# A nanobody against a desulfoferrodoxin iron-binding domain

The surface this nanobody covers is made mostly of loops: a run of aspartates, a patch of leucine and histidine, and an edge bearing glutamates. It belongs to a desulfoferrodoxin ferrous iron-binding domain-containing protein from Bacillota. All structures and outcomes here are computed, so every verdict on binding is a prediction rather than a measurement.

Target: MFKSKFLVCDDDKNIVEVLSNTGEEIKCGDKPMHELVANSTNAAQEKHVPQVSVEGNTVKVDVGSVAHPMEEAHSITWVHIVTNQGIQRKYLQSNTDPVVEFALCNDEKLQEVYAYCNLHGLWMSKA

Starting nanobody: QVQLQESGGGLVQAGGSLRLSCAASGNISISINMGWYRQAPGKEREFVAAILWDGRTSYADSVKGRFTISRDNAKNTVYLQMNSLKPEDTAVYYCASTLLGYWGQGTQVTVSS

Numbering runs sequentially along each chain, without an antibody scheme. Each round alters the template, the best design so far. Substitutions are always in the binder, and the residues they contact are the target's.

## The Leu119 patch and its flanks

Problem 1. In CDR2, Ala50 rests on Leu119, while Ser58 hydrogen-bonds to Glu71 and touches Ala73. What follows from alanine 50 to leucine with serine 58 to arginine?

Solution. The pair is predicted to be damaging, and no reliable pose emerges. Either larger side chain may crowd the interface.

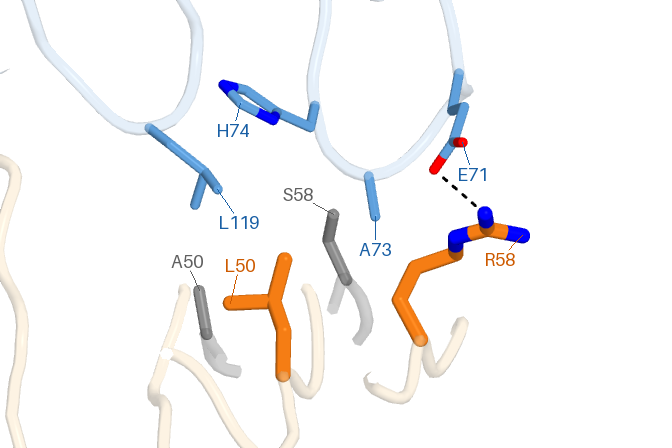
Serine 58 to arginine and alanine 50 to leucine near Glu71 and Leu119, with old side chains gray, new ones orange and target residues blue. In every panel, a dashed line is a polar contact in that particular model; the discussion ignores those that don't recur across predictions.

Problem 2. Ala50 meets Leu119, and Leu99 in CDR3 lies against Asp12 and Leu36. How do alanine 50 to isoleucine and leucine 99 to isoleucine fare?

Solution. The modelled interface deteriorates, leaving the binder's placement uncertain. Branching close to the backbone could fit poorly at either site.

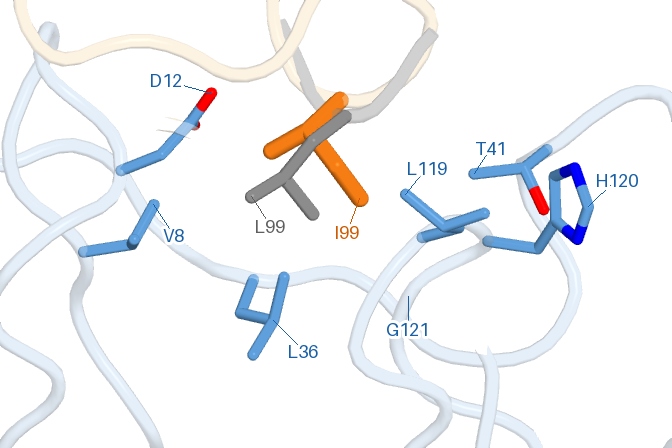
Leucine 99 to isoleucine, overlaid on the earlier pose, with Asp12, Leu36 and Leu119.

Problem 3. Ser97 in CDR3 has no steady partner on the target. What does serine 97 to aspartate do?

Solution. It is predicted to destabilize the complex, and the pose becomes unreliable. No lost contact explains this, though added negative charge may be unwelcome facing an acidic surface.

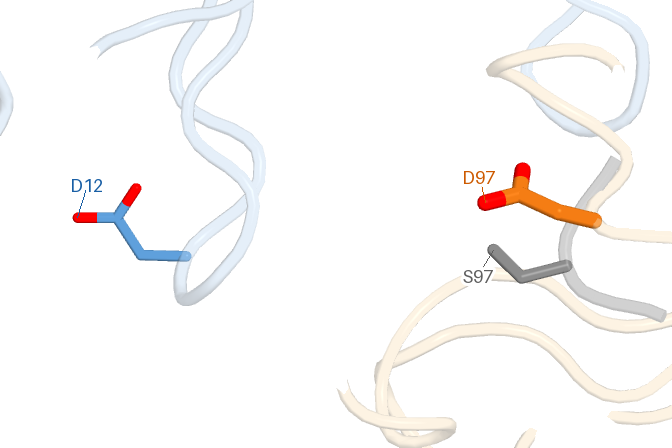
Serine 97 to aspartate, shown with Asp12.

Problem 4. Trp53 leans on Lys13, Arg56 touches Glu72 and hydrogen-bonds to its backbone, and Leu99 meets Asp12 and Leu36. What comes of tryptophan 53 to arginine, arginine 56 to lysine and leucine 99 to serine?

Solution. Together they are predicted to be damaging, with no dependable docking. Arg53 might repel Lys13, and serine offers less packing surface than leucine, but the effects cannot be separated.

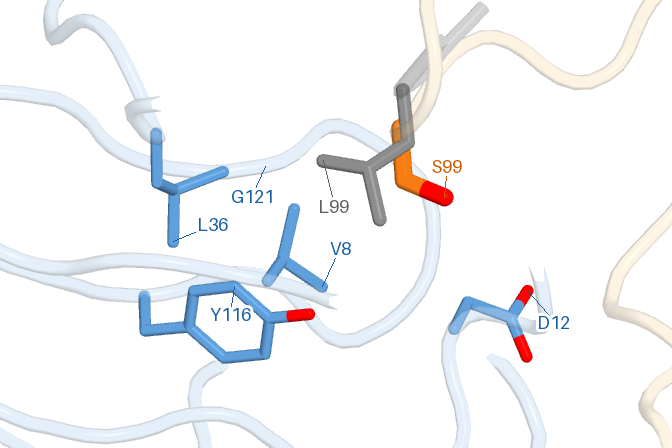
Leucine 99 to serine, shown with Asp12, Leu36 and Tyr116.

Problem 5. Asn33 in CDR1 touches Asp12, bonds to it through its own backbone, and hydrogen-bonds to the backbone of Asn118. Leu99 contacts Asp12 and Leu36, and Leu100 contacts Asp10. What about asparagine 33 to glycine, leucine 99 to proline and leucine 100 to isoleucine?

Solution. The modelled interface deteriorates and has no well-defined arrangement. Losing the asparagine side chain or reshaping CDR3 could each be responsible.

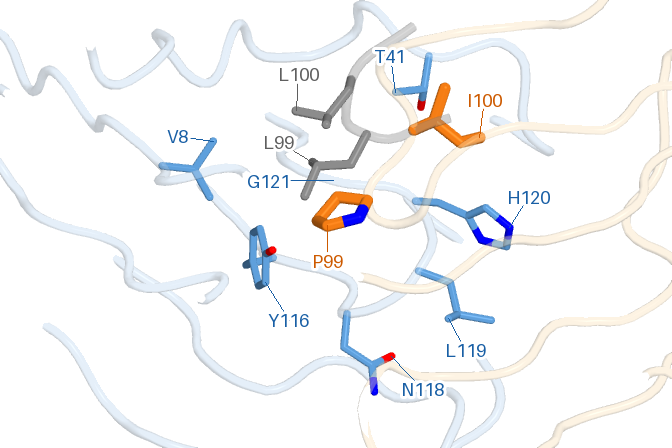
Leucine 99 to proline and leucine 100 to isoleucine, with Tyr116, Leu119 and His120.

## The Glu71 edge and the aspartate loop

Problem 6. Asn27 grazes Lys31, Ser58 hydrogen-bonds to Glu71, and Thr98 hydrogen-bonds to the backbone of Leu119. How does the complex respond to asparagine 27 to aspartate, serine 58 to aspartate and threonine 98 to valine?

Solution. The combination is predicted to destabilize it, and the binder cannot be placed with confidence. Repulsion between Asp58 and Glu71 is one plausible cause.

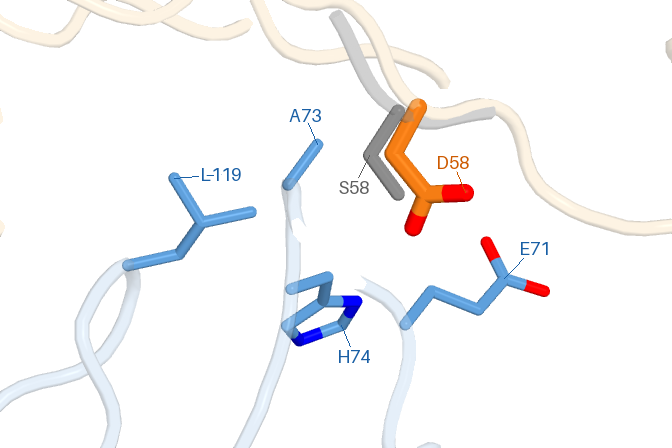
Serine 58 to aspartate, shown with Glu71, Ala73 and His74.

Problem 7. Ser58 sits against Ala73 and bonds to Glu71. What is the effect of serine 58 to lysine alone?

Solution. Lysine is predicted to be damaging and yields no trustworthy pose. Although its charge complements Glu71, the site probably suits a short, neutral side chain.

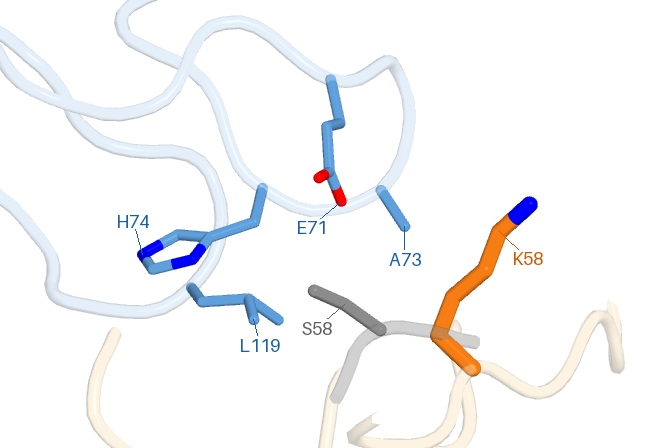
Serine 58 to lysine, shown with Glu71, Ala73 and His74.

Problem 8. Ile32 in CDR1 rests against Asp11. What happens with isoleucine 32 to asparagine?

Solution. The modelled interface deteriorates, and the docking is unresolved. Asparagine may lack the hydrocarbon surface needed to lie along this loop.

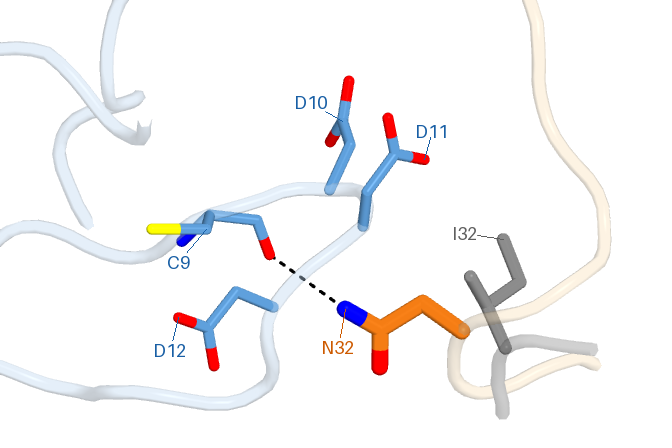
Isoleucine 32 to asparagine, beside Asp10, Asp11 and Asp12.

Problem 9. Ser58 contacts Glu71 and Ala73, whereas Gly101 in CDR3 makes no lasting contact. How do serine 58 to threonine and glycine 101 to asparagine perform?

Solution. The pair is predicted to be advantageous and enters the template. Thr58 keeps both contacts, including the hydrogen bond, and also reaches His74. Its added methyl group probably improves packing, though Asn101, still without a steady partner, could contribute indirectly.

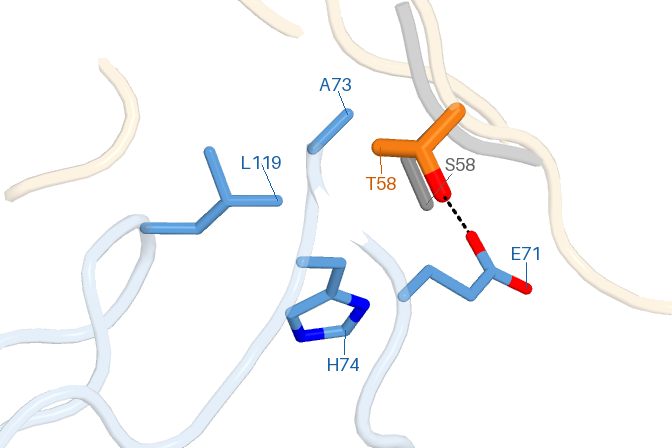
Serine 58 to threonine, shown with Glu71, Ala73 and His74.

## From Lys13 across to Leu119

Problem 10. Ile32 touches Asp11, Leu52 covers Ala73 and Leu119, and Arg56 bonds to the Glu72 backbone. What results from isoleucine 32 to glutamate, leucine 52 to glycine and arginine 56 to lysine?

Solution. The set is predicted to be severely damaging, with no credible pose. Likely contributors are a carboxylate facing the aspartates and the loss of leucine's hydrophobic cover.

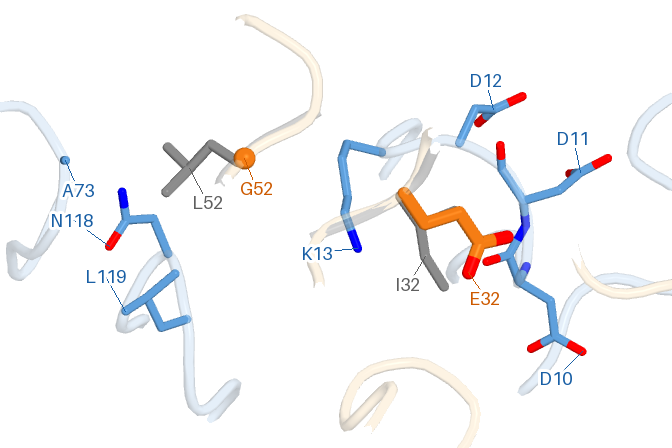
Isoleucine 32 to glutamate and leucine 52 to glycine, overlaid on the earlier pose, with Asp11, Ala73 and Leu119.

Problem 11. In this template, Asn33 touches Lys13 and hydrogen-bonds to the Asn118 backbone. What does asparagine 33 to aspartate do?

Solution. The modelled interface deteriorates sharply and loses its defined pose. Aspartate has a similar shape, but it lacks the amide's hydrogen-bond donor and brings negative charge near the acidic loop, which may outweigh any attraction to Lys13.

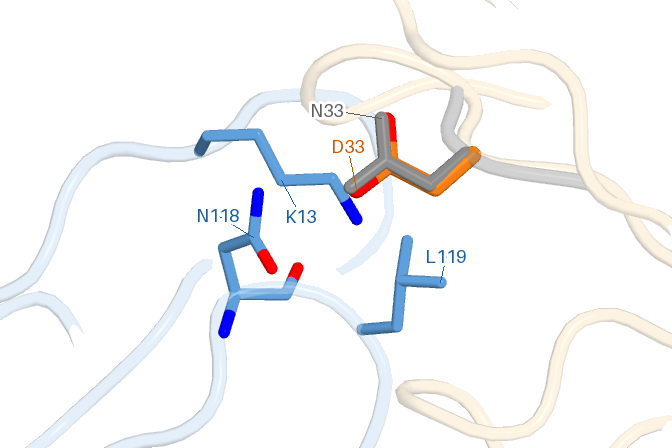
Asparagine 33 to aspartate, overlaid on the earlier pose, with Lys13 and Asn118.

Problem 12. Thr98 touches Leu119 and bonds to its backbone, while Tyr102 just brushes Asp10. How do threonine 98 to arginine and tyrosine 102 to aspartate fare?

Solution. They are predicted to destabilize the complex greatly, leaving its geometry uncertain. Arginine may be too bulky here, or Asp102 may repel Asp10.

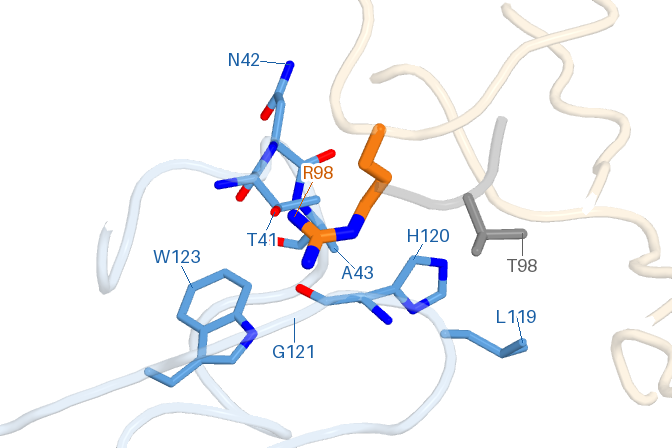
Threonine 98 to arginine, overlaid on the earlier pose, with Thr41, Leu119 and His120.

Problem 13. Trp53 in CDR2 lies against Lys13. What follows from tryptophan 53 to tyrosine?

Solution. The modelled interface improves, and Tyr53 is carried forward. It touches Asp11 as well as Lys13. Elsewhere, Ile32 gains Asp10, Leu99 gains Asp11, and Asn33 trades its bond with Asn118 for one with Asp12, while Leu52 leaves Ala73. The smaller ring may let the binder settle closer to the aspartate loop.

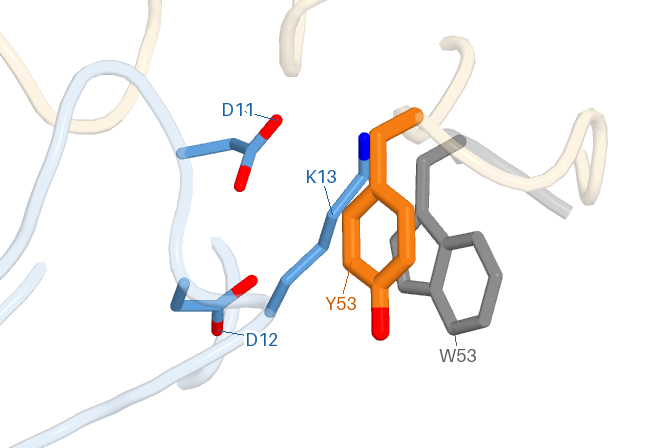
Tryptophan 53 to tyrosine, beside Asp11, Asp12 and Lys13.

## Around Asp10

Problem 14. Leu100 rests on Asp10. What is the effect of leucine 100 to lysine?

Solution. It is predicted to be highly damaging, and no convincing pose remains. Leucine's shape and nonpolar surface seem to matter more than a possible charge pair.

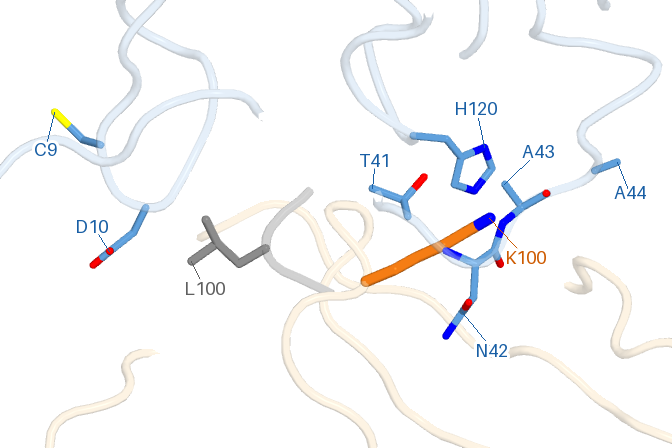
Leucine 100 to lysine, overlaid on the earlier pose, with Asp10, Thr41 and His120.

Problem 15. Ile32 now spans Asp10 and Asp11. How does isoleucine 32 to valine compare?

Solution. Valine is predicted to destabilize the complex. It only skims Asp10, Asp11 and Asp12. Tyr53 and Leu99 lose Asp11, and Leu99 also loses Leu36, although Asn33 regains its bond to Asn118. Valine is probably too short to hold this loop.

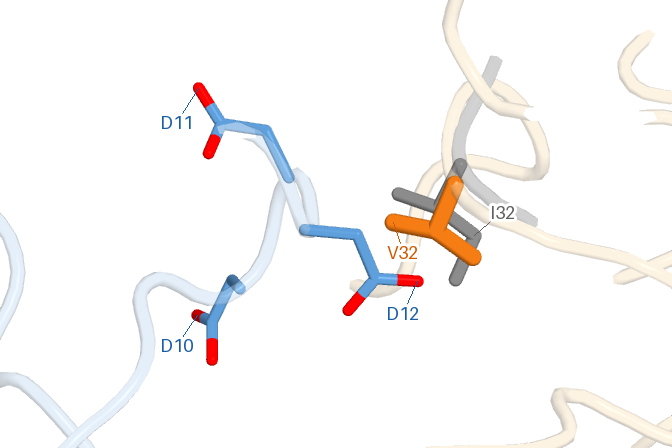
Isoleucine 32 to valine, beside Asp10, Asp11 and Asp12.

Problem 16. Ser31 grazes Asp11, Ile32 lies on Asp10 and Asp11, and Thr98 touches and hydrogen-bonds to Leu119. What comes of serine 31 to asparagine, isoleucine 32 to arginine and threonine 98 to proline?

Solution. The combination is predicted to be advantageous and becomes the template. Arg32 keeps the packing, forms a salt bridge with Asp10 and bonds to its backbone. Asn31 still grazes Asp11, and Pro98 gives up the hydrogen bond, lightly touching Thr41, Leu119 and His120. Asn33 again bonds to Asn118 and now uses its backbone to hold Asp12, while Tyr53 and Leu99 lose Asp11. Arginine's reach and charge offer a likely explanation, but no variant tests it alone.

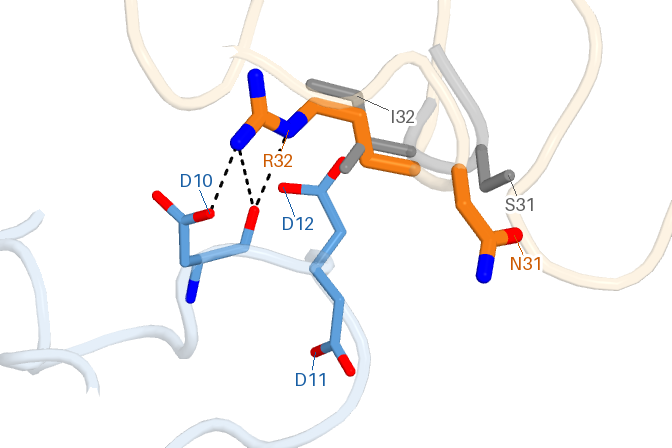
Isoleucine 32 to arginine and serine 31 to asparagine, beside Asp10, Asp11 and Asp12.

## The rim at Glu72

Problem 17. Arg56 bonds to the Glu72 backbone, and Thr57 brushes Ala73. What do arginine 56 to glycine and threonine 57 to leucine do?

Solution. They are predicted to be tolerated, with essentially no change, so the template stays. Both new residues only skim Ala73, and Leu52 loses Leu119. The bond to Glu72 appears dispensable, at least alongside Leu57.

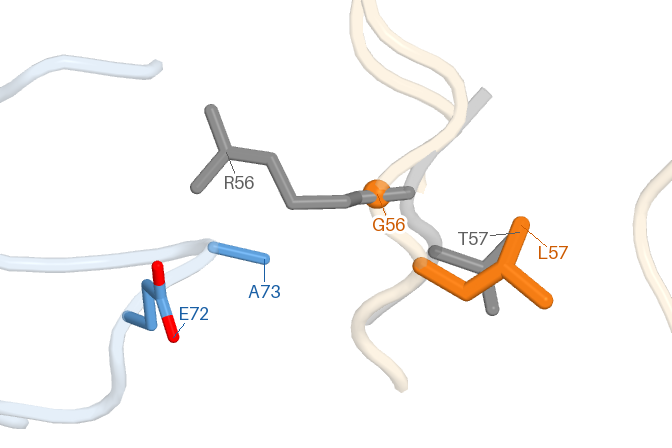
Arginine 56 to glycine and threonine 57 to leucine, with Glu72 and Ala73.

## What this target wants

The best design comes from round 16 and carries Asn31, Arg32, Tyr53, Thr58, Pro98 and Asn101. Its modelled interface is far better than the starting one, though the prediction is only moderately confident.

Final nanobody: QVQLQESGGGLVQAGGSLRLSCAASGNISINRNMGWYRQAPGKEREFVAAILYDGRTTYADSVKGRFTISRDNAKNTVYLQMNSLKPEDTAVYYCASPLLNYWGQGTQVTVSS

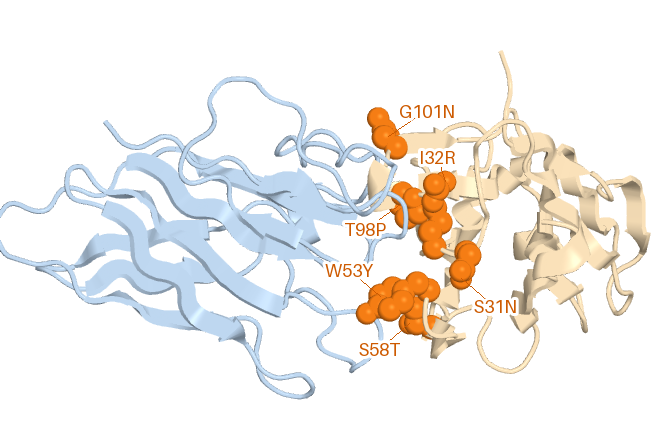
The whole final complex, with the target pale blue, the binder pale orange and side chains that differ from the start as orange spheres.

At the aspartate loop, the predictions favor a long, positive side chain at binder position 32, a neutral amide at 33 and tyrosine at 53. They also favor keeping Leu99, which now meets Asp12, Tyr116 and Leu119, and Leu100, which meets Asp10 and His34.

The target's Leu119 is covered by the binder's Phe47, Ala50 and Leu52, with Tyr37 hydrogen-bonding to His120 alongside. These all stay as they began, although Tyr37 and Phe47 are untested. Near Glu71, the predictions favor a small hydroxyl side chain at 58, with threonine in the best design. Position 98 can do without its hydrogen bond.

The predictions disfavor new acidic residues, short replacements at 32 and, from combined substitutions only, extra bulk at 50 or 98. The binder's Glu44 also remains close to the target's Glu46, a possible repulsion that no round tests. Positive charge is no general remedy on this acidic surface: lysine at either 58 or 100 is predicted to be damaging, so a side chain apparently has to fit before its charge can help.